# Nanobody mutations against a DUF4440 domain-containing protein

Target, a DUF4440 domain-containing protein: MNDTKQSAEDLAILAQLNNDYVHSDQFNDVQRFSEFLAEDFIVQTPGVTRNREEFLEYIAKPRPFKDLAVHDVNIRILSDVALIHARATYTMLDDGVHQEALYTDTYQKREGTWVCVAACAIAPGA

Starting nanobody, numbered sequentially rather than by an antibody scheme: DVQLVESGGGLVQPGGSLRLSCAASESSFIPSIMAWYRQGPGEQRELVAVIQTNGDAVYADSVKGRFTISRDNAKNMVYLLMSNLRPEDTAVYYCNRLNQTPWGQGTQVTVSS

Predicted structure:
């Protein structure tokens, strides 16, 4: 088994998970999140920390934004941990203002499967 | 949706070189993470190389040291420079945003003396 081949496959998997995260966030896909968020998942955004269950409840509500897209994705695999850095853009439904945020999500390979253990975003205040 | 168009394939002798290109048919954006895949006769499609926006690249063992993936973000282009080609590199090559439909037509690379 060659570490380089494994890293390429892991990079592809992590990139797909990032796409799934973004899609699930925009379209209330609680089922998909439940498949790759770790049981001990936490998410931090300005002023708010949510655990897995609080986050899934939050995602189930109507999304206050549209046109969620991600840019400048950089995935760094650090052994069995991976960091996904990116810049998100979206438009707030209440005032039409275009927003962006930088985020770093942390994944861990547990029993051969990548799961999201943490997410952190810096976003403009609402 | 964005359609990716591969080009640059052809017939080449063992030891030769080719450069493949990948362009979006519309939109000025190539996705942040792009890959080249290949499918040989009677084989499943396999990942060849992956490149991120910042130029970081990872390669399959079978091509490491011989192939170089690169991108020109200003032109929205992704390339695969293939050097020291071998008969086993014969395949249809595809660029893709990591195993996402739709796939393009691909570009045929044939390595034969």
């Amino acid at each position: 088994m060659n570490d380089t081949k494994q890293s390429a496959e892991d990079l592809a998997i992590l990139a797909q998970l990032n796409n799934d995260y973004v899609h699930s966030d925009q379209f209330n896909d609680v089922q998909r999140f439940s498949e790759f968020l770790a049981e001990d998942f936490i998410v931090q955004t300005p002023g708010v920390t949510r655990n897995r269950e609080e986050f899934l409840e939050y995602i189930a509500k109507p999304r206050p934004f549209k046109d969620l897209a991600v840019h400048d994705v950089n995935i760094r695999i650090l052994s069995d941990v991976a960091l996904i850095h990116a810049r998100a853009t979206y438009t707030m439904l209440d005032d039409g203002v275009h927003q962006e945020a930088l985020y770093t999500d942390t994944y861990q390979k547990r029993e051969g499967t990548w799961v999201c253990v943490a997410a952190c975003a810096i976003a403009p205040g609402a | 949706d964005v359609q990716l168009v591969e080009s640059g394939g052809g017939l080449v002798q063992p030891g030769g070189s080719l450069r493949l290109s990948c362009a979006a048919s519309e939109s000025s954006f190539i996705p942040s993470i792009m890959a080249w895949y290949r499918q040989g006769p009677g084989e499943q499609r396999e990942l060849v190389a992956v490149i991120q926006t910042n130029g970081d690249a990872v390669y399959a063992d079978s091509v490491k040291g011989r192939f170089t993936i690169s991108r020109d973000n200003a032109k929205n282009m992704v390339y695969l420079l293939m050097s020291n080609l071998r008969p086993e590199d014969t395949a249809v090559y595809y660029c893709n945003r990591l195993n996402q439909t739709p796939w393009g037509q691909g570009t045929q690379v044939t390595v034969s003396s």

Every structure and outcome described here came from a computational prediction, not from an experiment.

## Trial 1: T53P

The T53P mutation was predicted to compromise affinity for the target. Thr53, in the binder's CDR2, had only grazed target Val73, yet the proline variant could not be placed reliably on the target. So faint a contact hardly explained the loss. Proline restricts the backbone and may have disturbed the loop in this sequence. The starting design remained the incumbent.

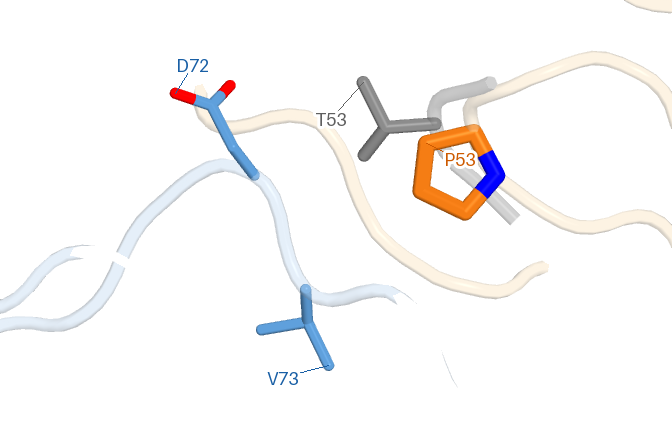
T53P beside target Asp72 and Val73, with the old side chain in gray, the new one in orange and target residues in blue. These views use one predicted model apiece and draw its polar contacts as dashes; the description keeps to bonds found in a majority of the models.

## Trial 2: I33P/V50A/Q52K/T53I

With I33P/V50A/Q52K/T53I, the binder was predicted to grip the target worse. In CDR1, Ile33 had rested against target Val73 and Ile75. In CDR2, Val50 and Gln52 had met target Leu11, and Thr53 had brushed Val73. Gln52 had also touched target Ile75 and hydrogen-bonded to its backbone.

The variant had no dependable binding mode and was dropped. Trimming nonpolar side chains and adding a charge plausibly suited this hydrophobic patch poorly, though no single mutation could be blamed.

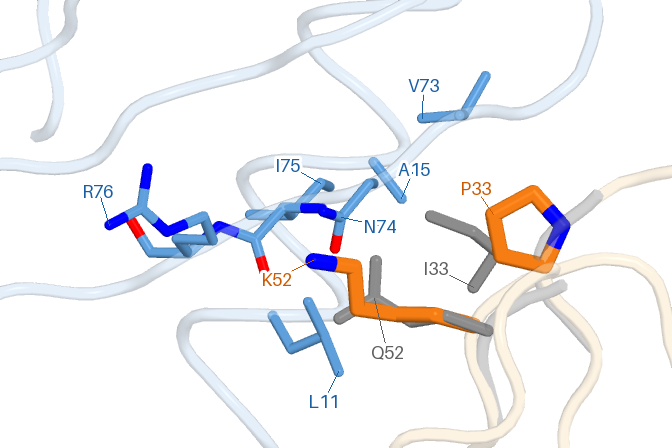
Q52K and I33P, with the variant laid onto the earlier design's pose, near target Leu11, Val73 and Ile75.

## Trial 3: S32G

In the presence of S32G, modelled binding appeared diminished. Ser32 in CDR1 had hydrogen-bonded to the backbone of target Asp72 and Val73 while lying against Val73. Glycine has no hydroxyl and makes a loop more flexible, either of which may have cost those contacts. The variant's placement was uncertain, and the incumbent stood.

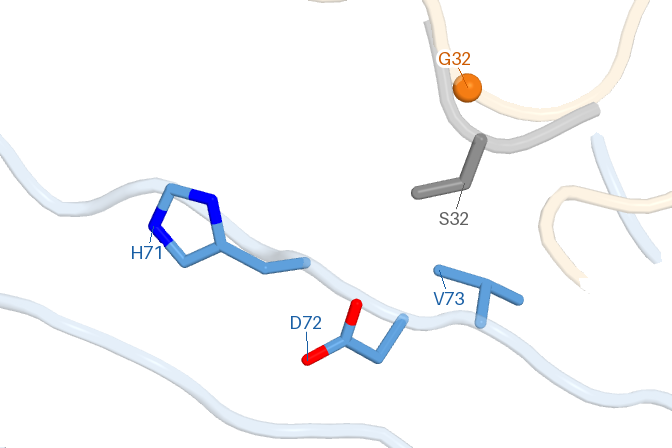
S32G beside target His71, Asp72 and Val73.

## Trial 4: S32I/I33F/T53P/Q100G

Next came S32I/I33F/T53P/Q100G, which worsened predicted binding. Binder Ser32 had hydrogen-bonded to the target backbone at Asp72 and Val73, and Gln100 in CDR3 to target Gln16. Both lost their polar side chains, while binder positions 33 and 53 changed shape near target Val73. No trustworthy pose emerged, and the individual effects could not be separated. The set was discarded.

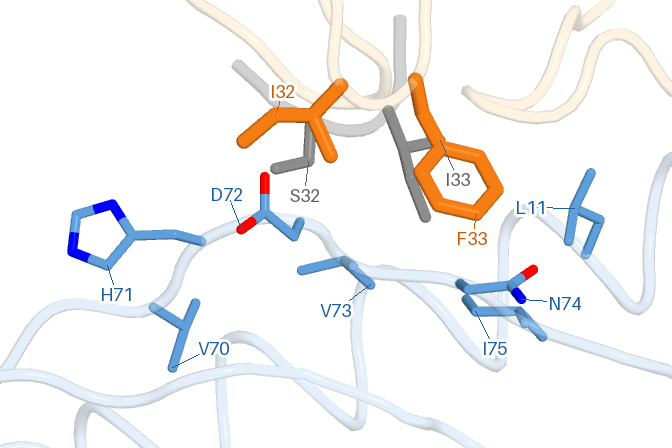
I33F and S32I near target Leu11 and the stretch from Val70 to Ile75.

## Trial 5: L98V

L98V greatly strengthened predicted binding to the target. Leu98 in CDR3 had sat against Ala12 and Ala15 on a target helix. Valine kept both contacts, and the neighbouring binder residue Asn99 gained one with target Gln16. Alanines leave a helix surface low and flat, so the shorter side chain probably let CDR3 settle closer. The variant became the incumbent.

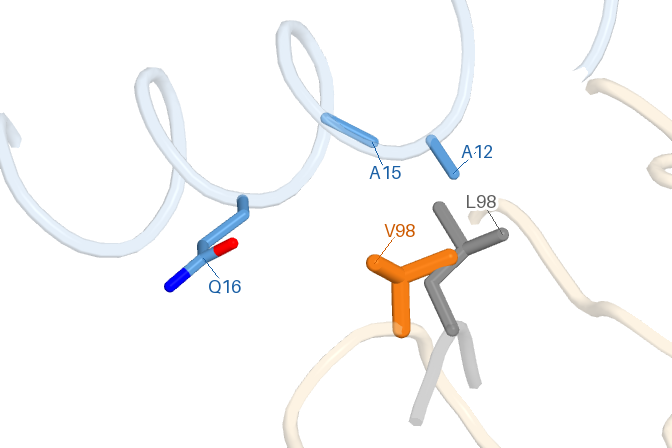
L98V against target Ala12, Ala15 and Gln16.

## Trial 6: Q100F

Q100F was flagged for a predicted loss of affinity. In the new incumbent, binder Gln100 only skimmed target Asn19, and phenylalanine found no lasting contact at all. The ring may have been left exposed with no nonpolar partner, although the contacts said little about the cause. Gln100 was retained.

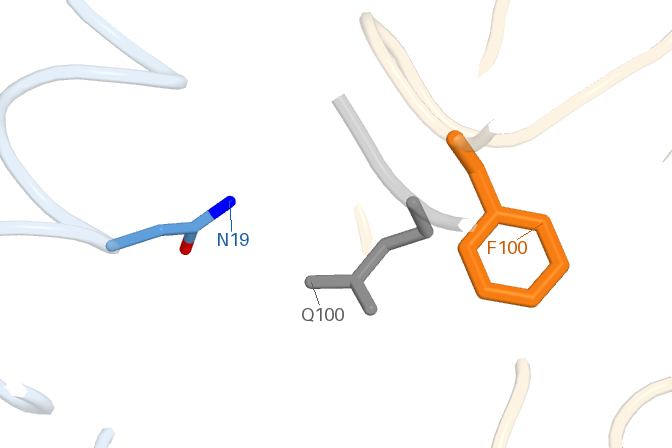
Q100F near target Asn19.

## Trial 7: I30L

The I30L mutation was predicted to leave affinity about where it was. Ile30 in CDR1 had leaned on target His71, whereas its isomer leucine made no consistent contact with the target. That interaction therefore seemed to contribute little. With nothing gained, the incumbent kept Ile30.

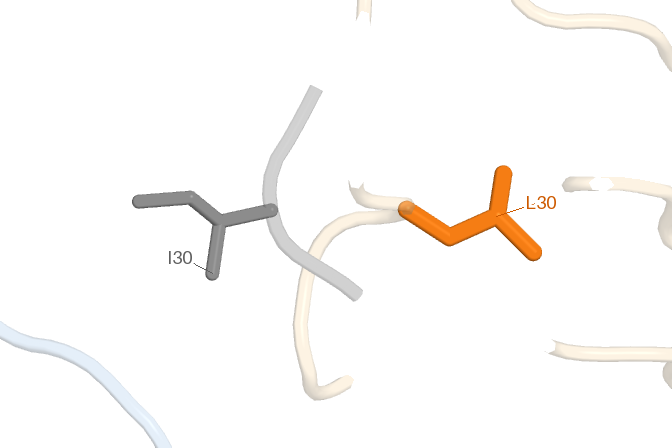
I30L, with the old binder laid onto the new pose and no target residue close enough to be drawn.

## Trial 8: I33W

With I33W, the binder's computed grip on the target was far worse. Binder Ile33 had fitted against target Ala15, Val73 and Ile75, bridging the helix and the adjacent strand region. The tryptophan variant could not be positioned with confidence and was rejected. The site was nonpolar, but the fused rings of tryptophan were probably more than it could hold.

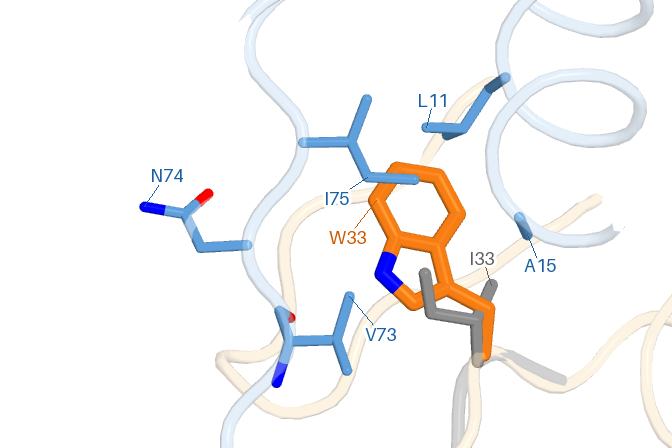
I33W, with the variant laid onto the earlier design's pose, among target Leu11, Ala15, Val73 and Ile75.

## Trial 9: V98F

In the presence of V98F, predicted binding appeared sharply diminished. Binder Val98 had lain against target Ala12 and Ala15, and phenylalanine left the complex without a well-defined arrangement. Together with the advantage of valine over leucine, this suggested a tight space in which bulk held CDR3 away from the helix. Val98 stayed.

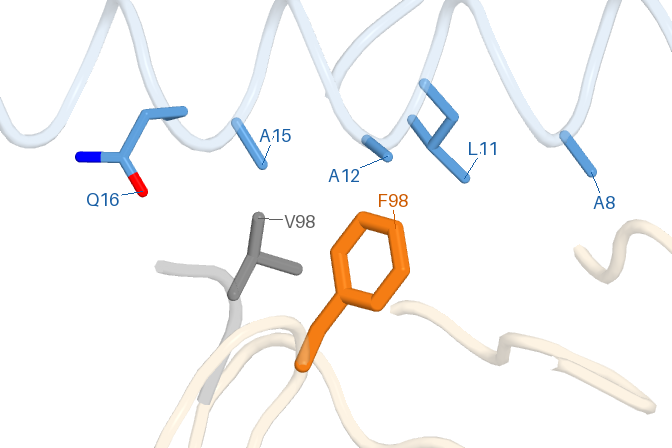
V98F facing target Ala8, Leu11, Ala12, Ala15 and Gln16.

## Trial 10: V58I

Next came V58I, which worsened binding in the model. Like valine, isoleucine at this CDR2 position contacted target Ser7, Ala8 and Leu11, and binder Gln100 even regained its hydrogen bond to target Gln16. The contacts thus did not explain the decline, although the extra carbon may have crowded the site. The incumbent was unchanged.

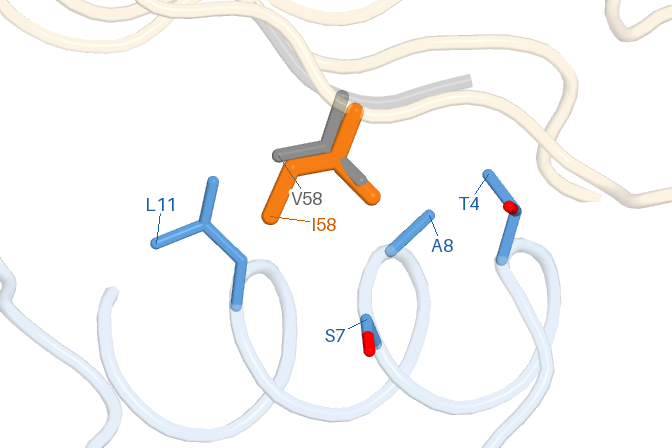
V58I beside target Thr4, Ser7, Ala8 and Leu11.

## Trial 11: V50F

V50F severely weakened predicted binding to the target. Val50 in CDR2 had made a compact hydrophobic contact with target Leu11, while the phenylalanine variant gave no reliable pose. Both side chains are nonpolar, so size and shape were the likelier problem, with the ring perhaps wedging the surfaces apart. Val50 was kept.

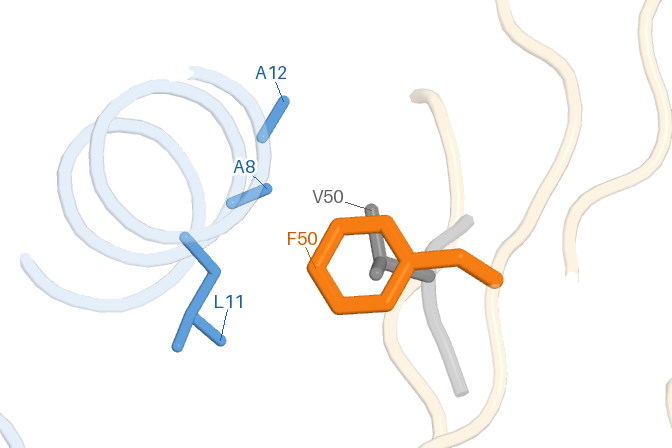
V50F facing target Ala8, Leu11 and Ala12.

## Trial 12: I33F/T53P/N54G/Q100G

I33F/T53P/N54G/Q100G was flagged for a large predicted loss of affinity. Of the binder residues replaced, only Ile33 had been firmly engaged, with target Ala15, Val73 and Ile75. Thr53 had lightly touched target Asp72 and Val73, as Asn54 had target Asn74 and Gln100 target Asn19.

The variant's position on the target was unresolved, and it was set aside. The new glycines might have loosened CDR2 and CDR3, but the trial isolated no cause.

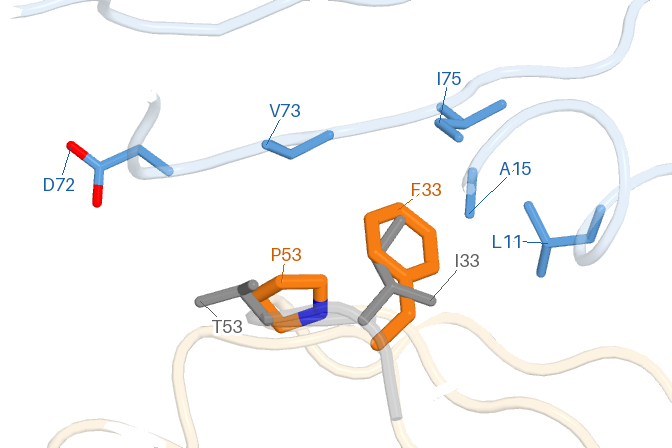
I33F and T53P near target Leu11, Ala15, Asp72, Val73 and Ile75.

## Trial 13: N99A

The N99A mutation was computed to spare affinity, with little change either way. Asn99 in CDR3 had rested against target Gln16, and alanine did the same. The contact apparently did not need the amide group. The incumbent went forward with Asn99.

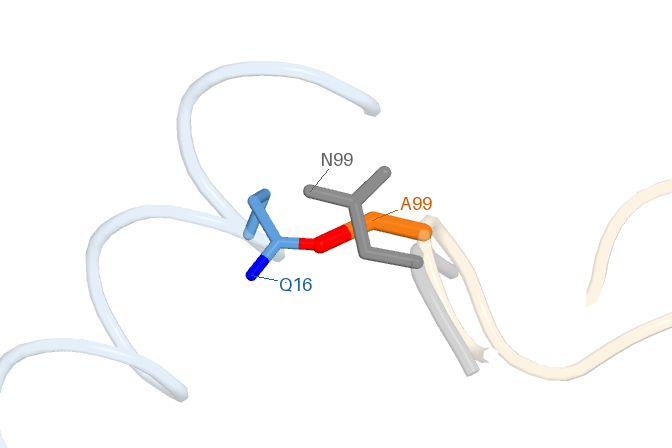
N99A beside target Gln16.

## Trial 14: V58G

With V58G, the binder was predicted to grip the target far better. Binder Val58 had pressed against target Ser7, Ala8 and Leu11, whereas glycine merely brushed these and Gln6. The gains lay nearby. The backbone of binder Ala57 hydrogen-bonded to target Gln6, binder Tyr59 formed a backbone-to-backbone hydrogen bond with the same residue, and binder Val50 reached target Ala8.

In exchange, binder Ile33 lost contact with target Ala15, Gln52 with target Leu11, and Lys64 gave up a hydrogen bond to target Thr4. Removing the side chain probably let the main chains approach closely enough to pair, which also fitted the poorer result with isoleucine. The new incumbent carried V58G/L98V.

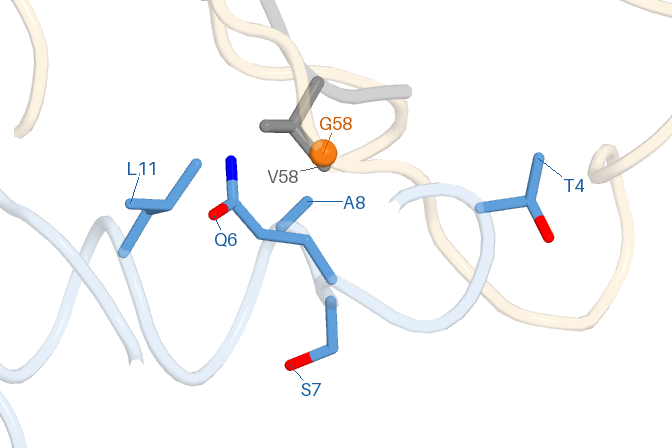
V58G beside target Thr4, Gln6, Ser7, Ala8 and Leu11.

## Trial 15: Q100G

In the presence of Q100G, modelled binding appeared essentially unaffected. Binder Gln100 had made only a glancing contact with target Asn19, and glycine made none that persisted. The side chain seemed dispensable in this background, even though phenylalanine had been unfavorable earlier. The mutation was not carried forward.

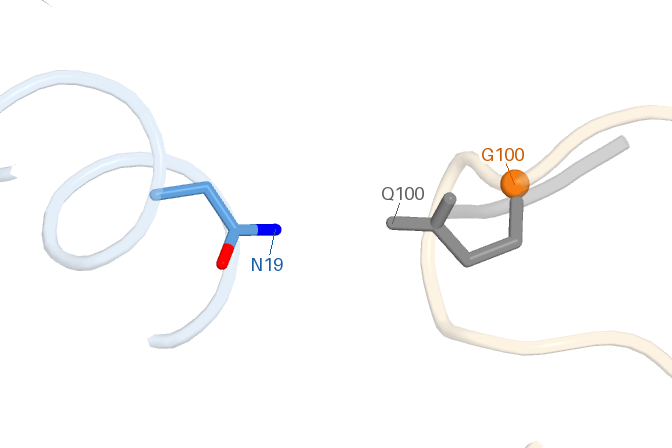
Q100G near target Asn19.

## Trial 16: I33R

Next came I33R, which made predicted binding much worse. Binder Ile33 had covered target Val73 and Ile75, and no convincing complex was found with arginine. Burying a long, charged side chain against these residues would strip away its water without supplying a polar partner, a likely reason for the loss. The incumbent stood.

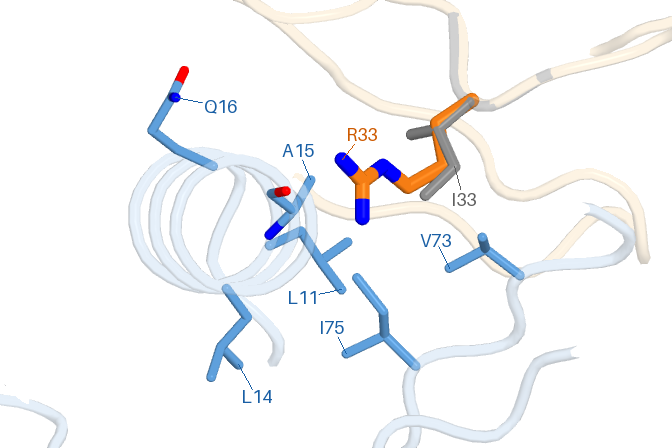
I33R, with the variant laid onto the earlier design's pose, among target Leu11, Leu14, Ala15, Val73 and Ile75.

## Trial 17: V50P

V50P greatly weakened computed binding to the target. Proline preserved valine's contacts with target Ala8 and Leu11, and binder Gln52 returned to Leu11. However, the backbone hydrogen bonds from binder Ala57 and Tyr59 to target Gln6 disappeared, as did the contact between binder Ile33 and target Val73. Proline lacks an amide hydrogen and fits poorly in strands, so it may have distorted CDR2 enough to undo the backbone pairing. Val50 was retained.

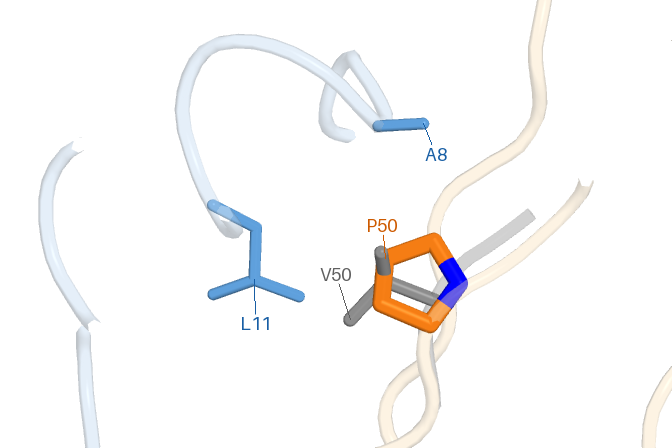
V50P against target Ala8 and Leu11.

## Trial 18: P31E/S32L/I33F/T53P

P31E/S32L/I33F/T53P was flagged for a predicted gain in affinity. In CDR1, Pro31 had made no stable contact, whereas glutamate hydrogen-bonded to target His71. Phe33 kept isoleucine's contacts with target Val73 and Ile75 and extended to Ala15. Binder Ser32 had by now disengaged from the target, and leucine stayed clear too, while Pro53 made a faint contact with target Val73 that threonine had lacked.

Glu31 and Phe33 were the plausible contributors, but neither was tested alone. I33F and T53P had both appeared in unfavorable sets, and T53P had been unfavorable by itself, so their effects may have depended on the surrounding sequence. The whole set entered the incumbent.

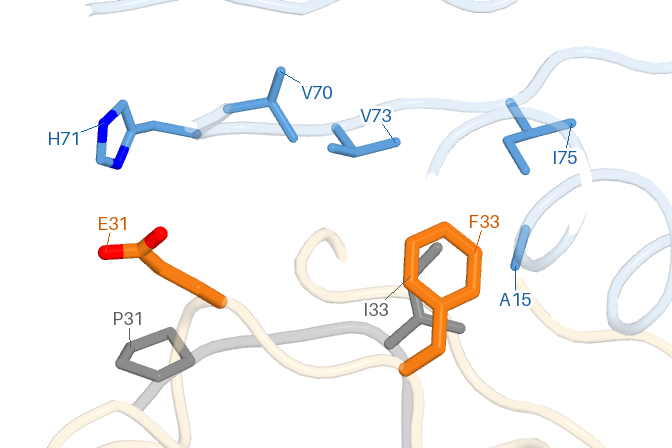
I33F and P31E near target Ala15, Val70, His71, Val73 and Ile75.

## Trial 19: D56S/G58S/Y59N/V98I

The D56S/G58S/Y59N/V98I mutations were predicted to compromise affinity. In CDR2, Ser56 lost aspartate's marginal contact with target Asn74, and Ser58 sat against target Ser7 and Ala8, which glycine had only grazed. Asn59 just brushed Ala8, without the backbone hydrogen bonds that Tyr59 had made to target Gln6 and Ala8. In CDR3, Ile98 still met target Ala12, but Asn99 lost its hydrogen bond to that residue's backbone.

New contacts from binder Phe33 and Gln52 to target Leu11, and from binder Leu47 to target Glu9, did not compensate. Added bulk at binder positions 58 and 98 may have prevented a close approach, though the mutations were not separated. The incumbent was kept.

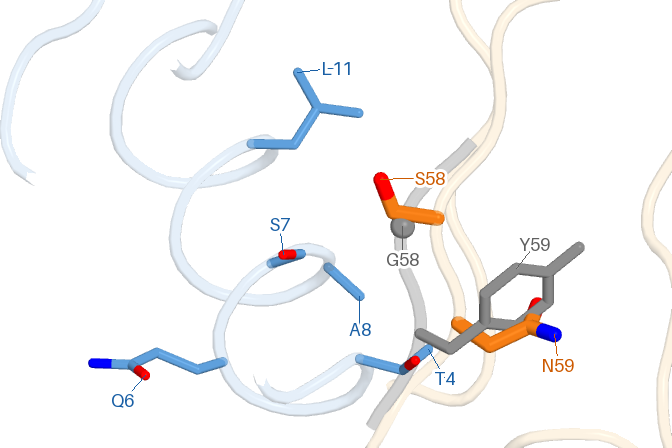
G58S and Y59N beside target Thr4, Gln6, Ser7, Ala8 and Leu11.

## The resulting design

The best design was the incumbent from trial 18, carrying P31E/S32L/I33F/T53P/V58G/L98V. It was predicted to bind far better than the starting nanobody, and its interface was modelled with confidence.

Its sequence: DVQLVESGGGLVQPGGSLRLSCAASESSFIELFMAWYRQGPGEQRELVAVIQPNGDAGYADSVKGRFTISRDNAKNMVYLLMSNLRPEDTAVYYCNRVNQTPWGQGTQVTVSS

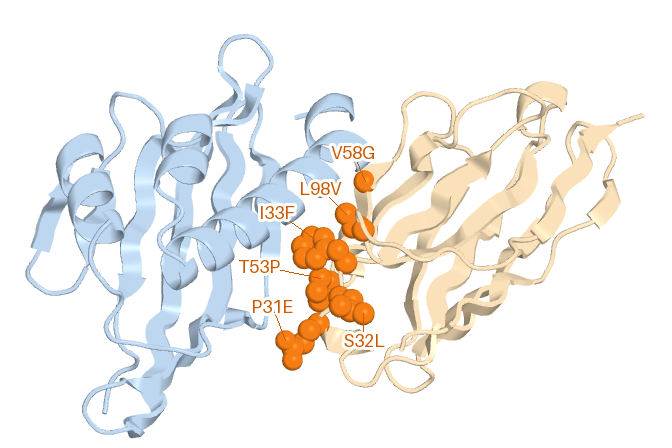
The whole final complex, with the target in pale blue, the binder in pale orange and the side chains that differ from the start as orange spheres.

## What the predictions favored

Along the target's helical surface, the predictions favored small side chains and a close approach. The large gains came from glycine at binder position 58 and valine at 98. In the final complex, the backbone of binder Tyr59 paired with target Gln6 and Ala8, while binder Val98 lay against target Ala12 and Asn99 hydrogen-bonded to its backbone. A compact valine at binder position 50 covered target Ala8 and Leu11, and framework Leu47 and Lys64 met target Ala8 and Asp3, respectively.

At target Val73 and Ile75, the predictions favored a nonpolar residue at binder position 33, either isoleucine or, with its accompanying mutations, phenylalanine. Polar binder residues bordered this patch with hydrogen bonds: Glu31 to target His71, Gln52 to the backbone of target Ile75, and Asn54 to target Asn74.

The binder tolerated I30L, N99A and Q100G without predicted benefit. The changes to avoid were added bulk at positions 50, 58 and 98, proline at 50, tryptophan or arginine at 33, and phenylalanine at 100. Overall, the predictions favored preserving the backbone hydrogen bonds around target Gln6 over adding side-chain contacts at their expense.